# Design review: an antibody Fv against a Unionidae cystatin domain-containing protein

Target, a cystatin domain-containing protein from Unionidae: MARMCGGIGEEMKPTEKVHSMIAEFREEIEQKTGKNFAEFEALKFASQLVAGTNYFIKIKVGPSECIHVRLYEALPHTHEPVKLNAILEGRKIEDAIDYF

Starting Fv, with VH and VL each numbered sequentially: VH: DVQLQESGPSLVKPSQTLSLTCSVTGDSVKSDGWSWIRKFPGNRLEYMGYVGLFGRTFYNPSLKSRISITRDTSKNQYYLDLNSVTTEDTATYYCANRRSDYWGQGTLVTVSA VL: DIVLTQSPATLSVTPGNSVSLSCRASQSIKSLLHWYQQKSHESPRLLIKYASQSVSGIPSRFRGRGRGTRFRLSINSVETEDFGMYFCQQRRENVRTFGGGTKLEIK

The two are predicted to dock like this:
């Protein structure tokens, strides 16, 4: 059951869309962190309903290291591009997806 | 596997729009980002821009108001439109995937009166 | 824009010898540098990604190193098929820029 009260939803397995999102944003993420990740695989994501959707995606970037990213997708009729709004580095595989 | 092929005019007059097509086989245009790069006489390469997924684009600021890169997923093609060309736009034009590990053969476009 | 300066402009070598090509960036690009080869009448071919990472299908005699502003491409035991142009490209910024190239030619 998804949480609909404006908080971050439950963690879910990556969809094909989520895999495509991290592939699309990989270079921007590497540019912003200054790193070239050897691994780059979505493990989980959660969403938050806003005026559009925030996607919080846990990405495996090493044997025991993750980053979390927040992507924003505006409502479809706006035709605005999806944006990378935040990166949280230095996470562990087992860390839960939280707000940032 | 992935093959890209440029097509379009080889000669364009100044002030006109240069329009090129890249046909993609072995991959779906909707599943990746796609770039245009050009090589001027004298071996200078210039990255022109890309069209990505989820509404994302990038255009080189040197070309900003003149360039448009679009895709047509039904034809598995993507396009370059470069407006208001001058003789300085004479170059070999390449299409390439976003990571630039697959390139087309290139097409020479001459801008001349 | 980030300027990449390649040296030397031309490098003459006898097949079997080894060479090293230089690329210098005007500001730090960390390791976000690719190397391309372009032979006459061919499109560019990716040789090395992220300064030092191998690319599938590229002979192991091509090796890259560097970080920050100084980068080198080494070719051990140059073969006749290696002659042509070599370009570095930075991907630190979306305005990706290329070096002016090094021509590798037979001595």
């Amino acid at each position: 059951m998804a949480r609909m009260c404006g908080g971050i939803g439950e963690e879910m397995k990556p969809t094909e869309k989520v895999h495509s999102m991290i592939a699309e944003f990989r270079e921007e993420i590497e540019q912003k962190t200054g790193k070239n990740f050897a691994e780059f695989e979505a493990l989980k994501f959660a969403s938050q309903l806003v005026a559009g959707t925030n996607y919080f995606i846990k990405i495996k970037v090493g044997p025991s290291e993750c980053i979390h990213v927040r992507l924003y997708e505006a409502l479809p009729h706006t035709h605005e591009p999806v944006k990378l709004n935040a990166i949280l580095e230095g996470r562990k595989i087992e860390d839960a997806i939280d707000y940032f | 596997d992935v093959q890209l092929q440029e097509s379009g005019p080889s000669l364009v007059k100044p002030s006109q729009t240069l329009s090129l097509t890249c046909s993609v086989t072995g991959d779906s245009v909707k599943s990746d980002g796609w770039s245009w790069i050009r090589k001027f006489p004298g071996n200078r390469l210039e990255y022109m821009g890309y069209v990505g997924l989820f509404g994302r684009t990038f255009y080189n600021p040197s070309l900003k108001s003149r360039i448009s890169i679009t895709r047509d997923t039904s034809k598995n093609q993507y396009y370059l439109d470069l407006n208001s060309v001058t003789t300085e736009d004479t170059a070999t034009y390449y299409c390439a995937n976003r990571r630039s590990d697959y390139w087309g053969q290139g097409t020479l476009v001459t801008v001349s009166a | 824009d980030i300027v990449l300066t390649q040296s030397p402009a031309t490098l003459s070598v006898t097949p079997g010898n080894s060479v090293s090509l230089s690329c210098r960036a005007s500001q730090s690009i960390k390791s976000l540098l690719h190397w391309y080869q372009q032979k006459s009448h061919e499109s560019p071919r990716l040789l090395i990604k992220y300064a030092s990472q191998s690319v599938s299908g590229i002979p192991s005699r091509f090796r890259g190193r560097g970080r920050g502003t100084r980068f080198r491409l080494s070719i051990n035991s140059v073969e006749t098929e290696d002659f042509g142009m070599y370009f570095c490209q930075q991907r630190r910024e979306n305005v990706r820029t290329f070096g002016g190239g090094t021509k590798l030619e037979i001595k």

All structures and binding effects described here are computed predictions, not measurements.

1. Here VH G52->T sharply lowers predicted binding relative to the starting design, which serves as the template. VH G52, in CDR-H2, only grazes the target's E24, and with threonine the Fv has no reliable placement on the target. The position may lack room for a side chain, or the loop may need glycine's backbone freedom. The edit is dropped.

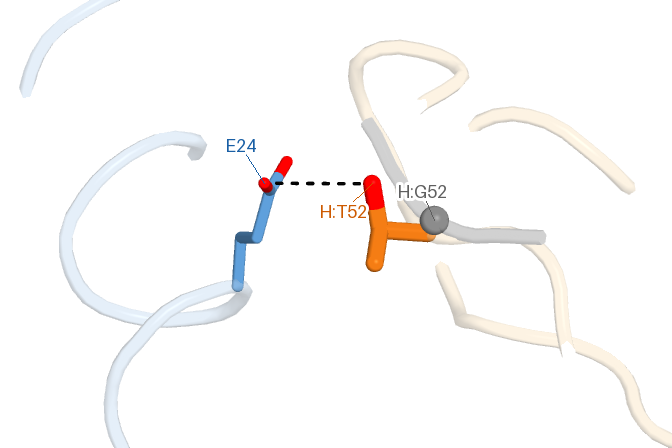
VH G52->T beside target E24, with the old side chain in gray, the new one in orange and target residues in blue. In every panel, a dashed line is a polar contact in that particular model; only those that persist from model to model count as bonds in the text.

2. The complex between the target and the VH F54->K variant is predicted to hold far less tightly than the template's. In CDR-H2, VH F54 lies against target K17, S20, M21, E24 and V82, and shares a backbone-to-backbone hydrogen bond with V82. The lysine variant yields no trustworthy binding geometry. A flexible, charged chain is probably a poor substitute for a ring on this partly nonpolar patch, and phenylalanine stays.

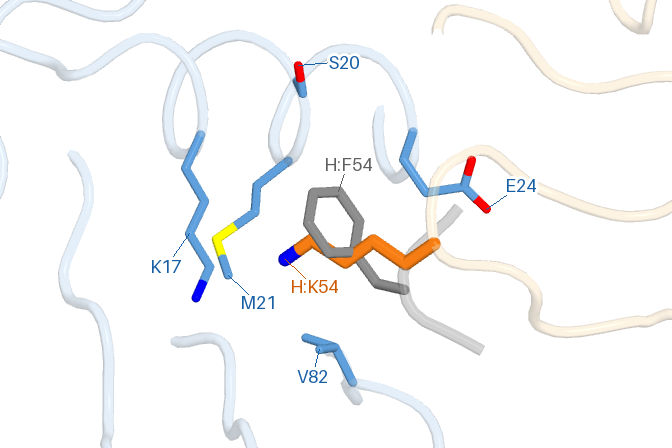
VH F54->K laid onto the template's pose, with target K17, S20, M21, E24 and V82.

3. For VH R98->Y, predicted binding deteriorates severely relative to the template. This CDR-H3 arginine rests on target E24, forms a salt bridge with it and hydrogen-bonds to its backbone. With tyrosine, the docking becomes uncertain. Losing the positive charge opposite the glutamate is a likely cause, and the edit is discarded.

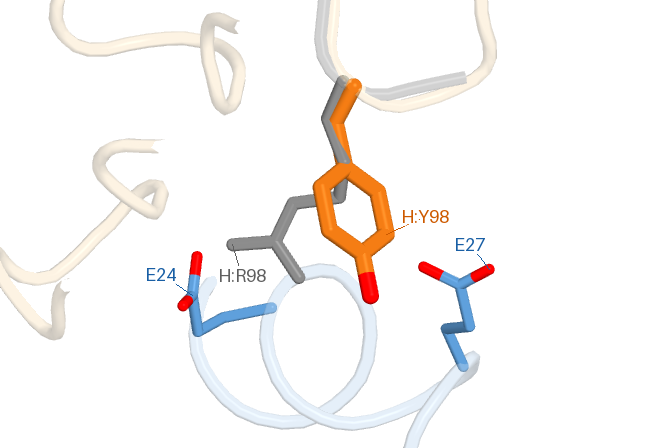
VH R98->Y superimposed on the template's pose, with target E24 and E27.

4. Checked in silico, VL K30->L looks like a major downgrade. The CDR-L1 lysine sits against G34 in a target loop, while the leucine variant cannot be placed with confidence. The lysine has no salt bridge or hydrogen bond to the target to lose, so its contacts do not explain so large an effect. The template is unchanged.

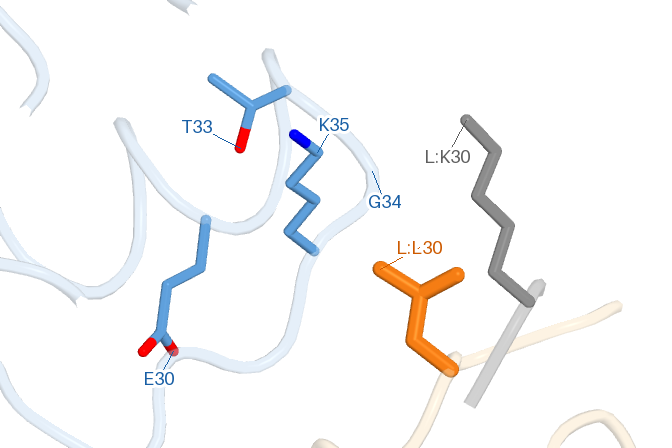
VL K30->L with target E30, T33, G34 and K35.

5. VL N94->K pushes predicted binding steeply downward. Asparagine and lysine alike only brush target Q31 from this CDR-L3 position. The differences appear on the other chain, where VH L53 gains contact with target S20 and VH F54 loses its backbone hydrogen bond to target V82. This suggests that the Fv shifts in a way that disturbs CDR-H2. The variant is set aside.

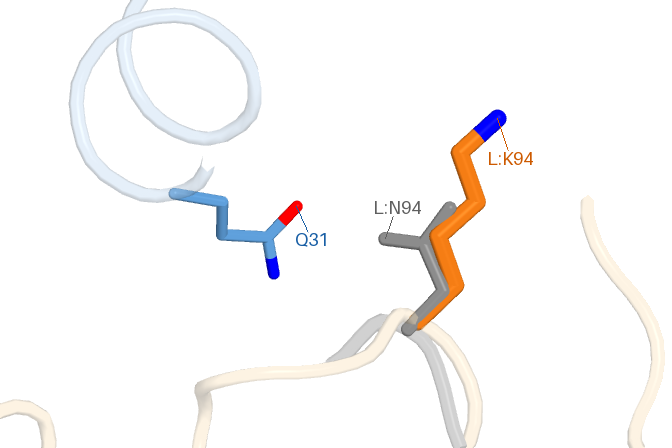
VL N94->K beside target Q31.

6. On a quick computational pass, VH G52->S seems to hurt binding badly. Glycine's glancing contact with target E24 again gives way to an uncertain complex. Serine is smaller than threonine and unbranched, so this round strengthens the inference that the site needs glycine's size or flexibility. Glycine stays.

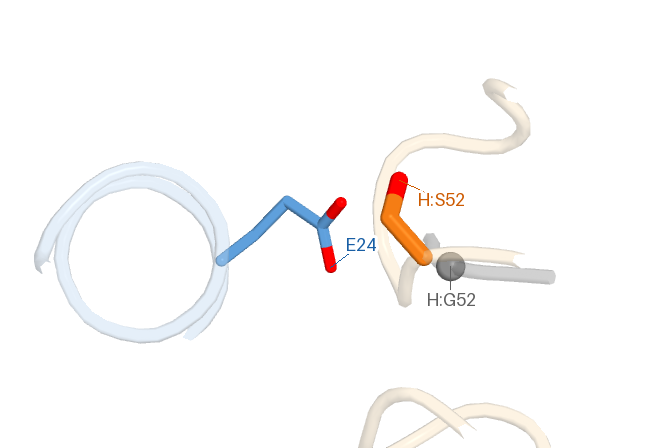
VH G52->S laid onto the template's pose, beside target E24.

7. Here VH R56->F greatly lowers modelled binding. The CDR-H2 arginine lies along target E24 and F25 and forms salt bridges with E24 and E28. No dependable arrangement emerges for the variant. A ring could in principle pack against target F25, but it cannot pair with the glutamates, which probably matters more. The arginine is retained.

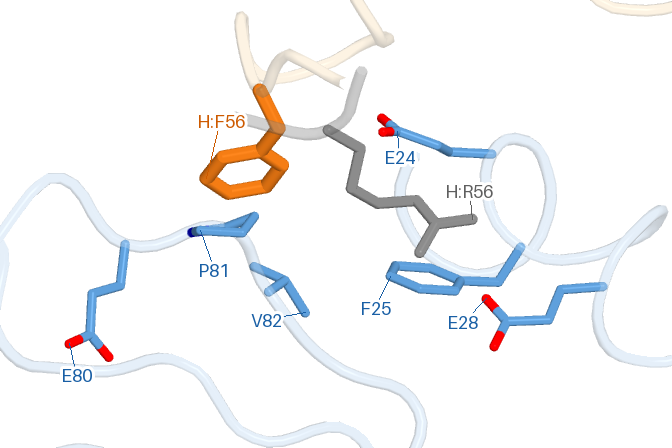
VH R56->F with target E24, F25, E28, E80, P81 and V82.

8. The VH F54->L variant is predicted to bind the target less tightly than the template does. Leucine still meets target S20, M21 and E24 and makes a backbone hydrogen bond to E24, but loses K17 and V82, including the hydrogen bond to V82. Elsewhere, VH L53 reaches target A23, VH R56 reaches target P81 and VL L32 reaches target G34. Leucine seems to suit the patch better than lysine while spanning less of it than phenylalanine, and is not adopted.

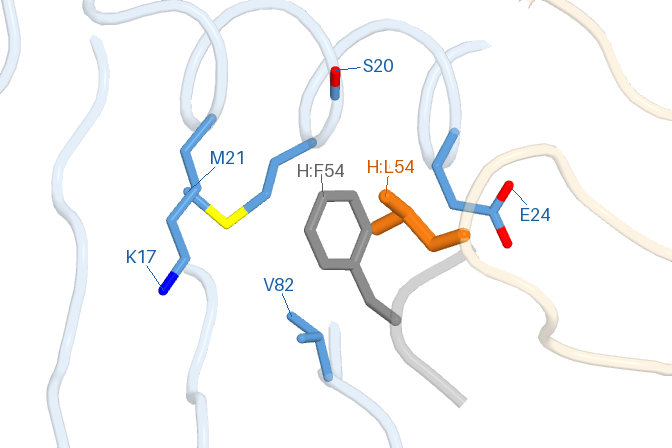
VH F54->L with target K17, S20, M21, E24 and V82.

9. For VH G52->A/VH R56->Y, computed binding deteriorates greatly relative to the template. The glycine skims target E24 and the arginine pairs with target E24 and E28, whereas the variant has no credible placement. Both positions have already proved sensitive alone, so either edit or both could be responsible. Neither is kept.

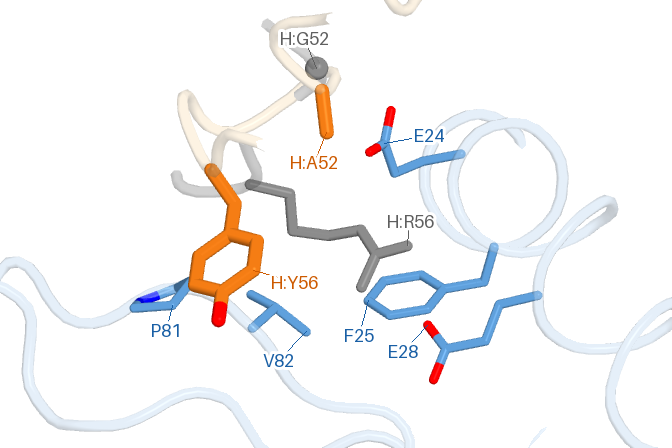
VH G52->A/VH R56->Y overlaid on the template's pose, with target E24, F25, E28, P81 and V82.

10. Checked in silico, VH G55->R looks like an upgrade. Glycine at this CDR-H2 position hardly reaches target P81. Arginine extends along target H79, E80 and P81 and hydrogen-bonds to H79. Engaging this loop plausibly accounts for the gain, even though VH R99 now comes close to the like-charged target R26. The variant becomes the template.

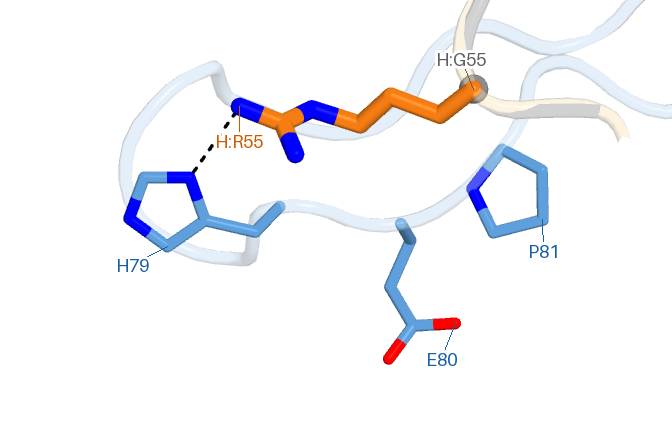
VH G55->R with target H79, E80 and P81.

11. VL L32->F/VL N94->K pushes predicted binding upward. In CDR-L1, VL L32 contacts target Q31, whereas phenylalanine spreads across target E30, G34 and K35, where the helix gives way to a loop. VL K94 stays peripheral, skimming target E28 as well as Q31. VH R99 is no longer close to target R26, and VL R91 loses its salt bridge to target E27. The ring's broader packing is an appealing explanation, given how VL N94->K fares in round 5, but the template has since changed and VL L32->F is not tested alone. The credit goes to the pair, and both edits enter the template.

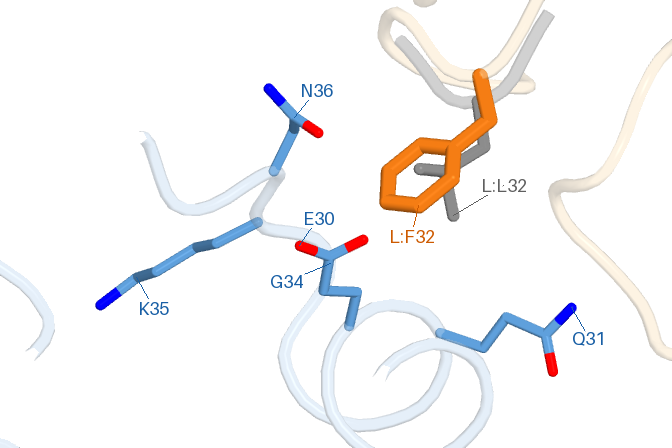
VL L32->F with target E30, Q31, G34, K35 and N36.

12. On a quick computational pass, VL Y50->L seems binding-neutral. The CDR-L2 tyrosine hydrogen-bonds to target E30 and leans on target N36, and leucine keeps only the latter contact. VH Y50 gains a hydrogen bond to target E24 as VH R98 loses its bond to that residue's backbone, and VL F32 trades target K35 for Q31 and N36. The changes may offset one another, or the bond to target E30 may be worth little. The template stands.

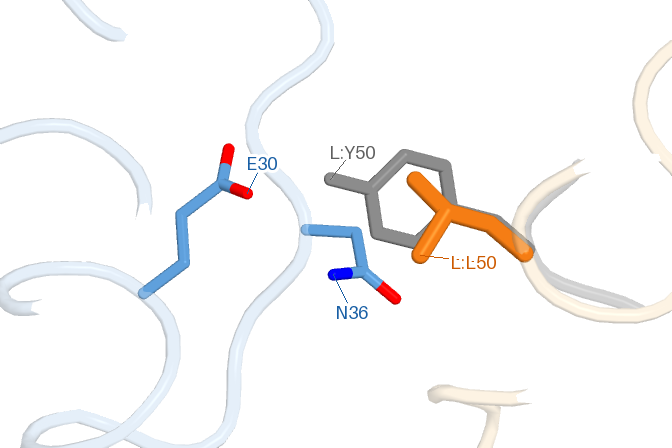
VL Y50->L with target E30 and N36.

13. Here VL E93->Q keeps predicted binding about steady. Both residues hydrogen-bond to target Q31 through the CDR-L3 backbone. Such a bond does not require a charged side chain, which probably explains the tolerance. The edit is not carried forward.

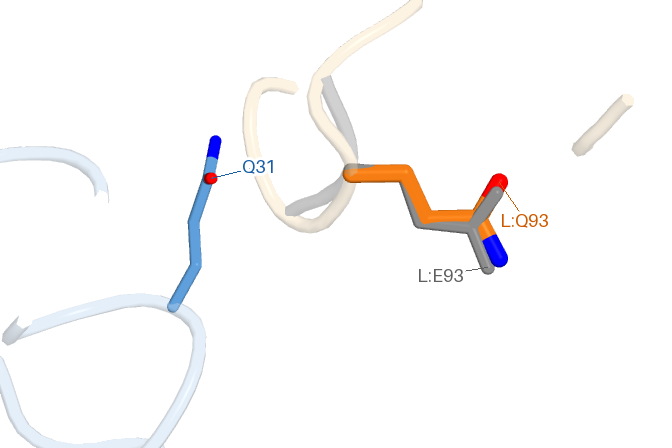
VL E93->Q beside target Q31.

14. The VL Y50->F variant is expected to bind about as tightly as the template. Removing the hydroxyl removes the hydrogen bond to target E30, while the ring remains against target N36. Together with round 12, this suggests that the bond contributes little. The template keeps its tyrosine.

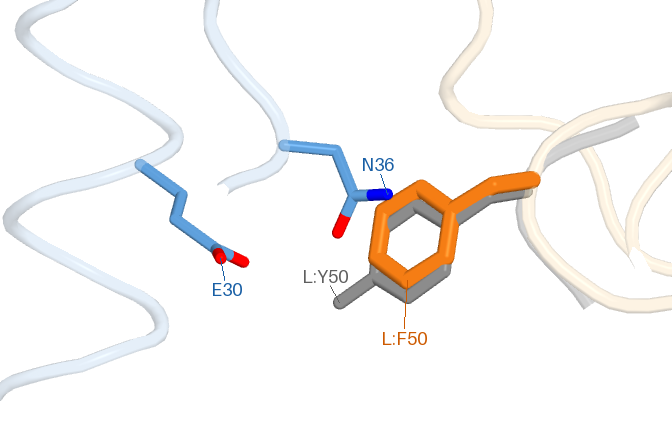
VL Y50->F with target E30 and N36.

15. For VL F32->D, predicted binding deteriorates relative to the template. Aspartate exchanges the ring's contacts with target E30, G34 and K35 for a hydrogen bond to target N36. VL R91 regains its salt bridge with target E27, but the hydrogen bonds from VL Y50 to target E30 and from VL E93 to target Q31 disappear. A short acidic side chain probably covers this surface poorly and may be unwelcome near target E30. Phenylalanine stays.

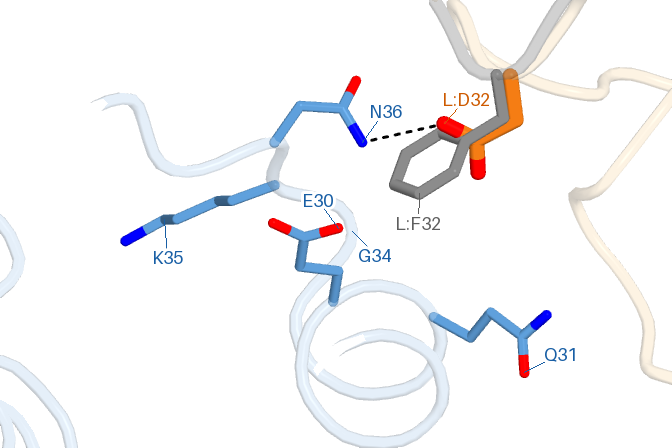
VL F32->D with target E30, Q31, G34, K35 and N36.

16. Checked in silico, VL R91->K looks like a wash. In the template, this CDR-L3 arginine already lacks its salt bridge to target E27. Lysine preserves both the positive charge and the backbone hydrogen bond to target Q31, so little appears to change. The edit is not adopted.

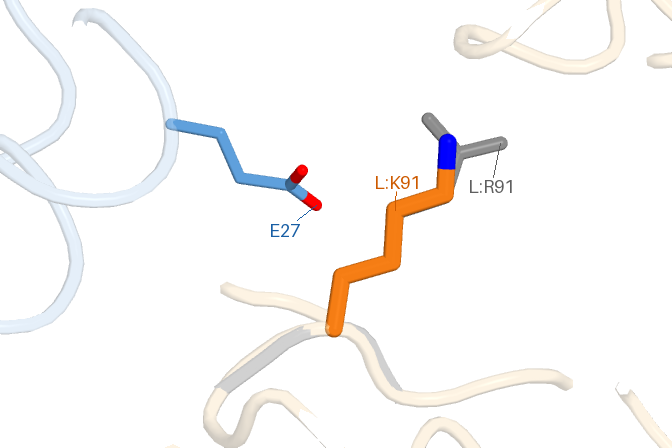
VL R91->K beside target E27.

17. VH Y50->R moves predicted binding essentially nowhere. The CDR-H2 tyrosine is only marginally in touch with target E24, and arginine is equally marginal at target E27. VH R98 loses its hydrogen bond to the backbone of target E24. The added charge forms no salt bridge, which may be why it brings no benefit, and the template is unchanged.

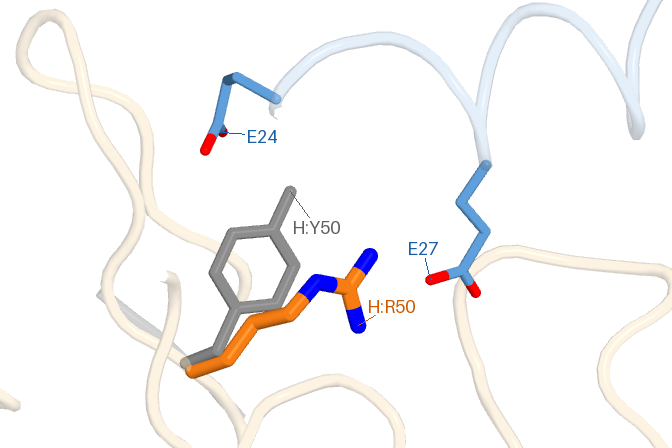
VH Y50->R with target E24 and E27.

The best design is the template from round 11, carrying VH G55->R/VL L32->F/VL N94->K. It is predicted to bind far better than the starting Fv, and its interface is modelled with confidence.

Final sequence: VH: DVQLQESGPSLVKPSQTLSLTCSVTGDSVKSDGWSWIRKFPGNRLEYMGYVGLFRRTFYNPSLKSRISITRDTSKNQYYLDLNSVTTEDTATYYCANRRSDYWGQGTLVTVSA VL: DIVLTQSPATLSVTPGNSVSLSCRASQSIKSFLHWYQQKSHESPRLLIKYASQSVSGIPSRFRGRGRGTRFRLSINSVETEDFGMYFCQQRREKVRTFGGGTKLEIK

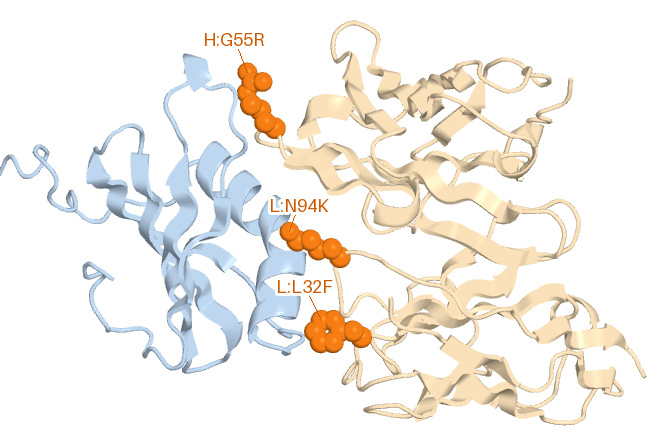
The whole final complex, with the target in pale blue, the binder in pale orange and the side chains that differ from the start as orange spheres.

The predictions favor a binder that meets the target's acidic helical surface with well-placed positive charges. VH R56 pairs with target E24 and E28, VH R98 with target E24, and VL R96, which no round tests, with target E27. They also favor an aromatic ring on either side of these pairs: VH F54 over target M21, V82 and their neighbors, and VL F32, introduced together with VL K94, over target E30, G34 and K35. Arginine at VH 55 extends the interface onto the target's H79 to P81 loop.

The same predictions argue against adding a side chain at VH G52, putting aromatics in place of VH R56 or VH R98, and replacing either phenylalanine with a smaller or charged residue. VL K30 is best retained, although the reason is unclear, and VL N94->K is costly as a lone edit to the starting design. There is more latitude at VH 50, at VL 50, where leucine and phenylalanine both keep contact with target N36, and at VL 91 and VL 93, where conservative edits preserve the backbone hydrogen bonds to target Q31.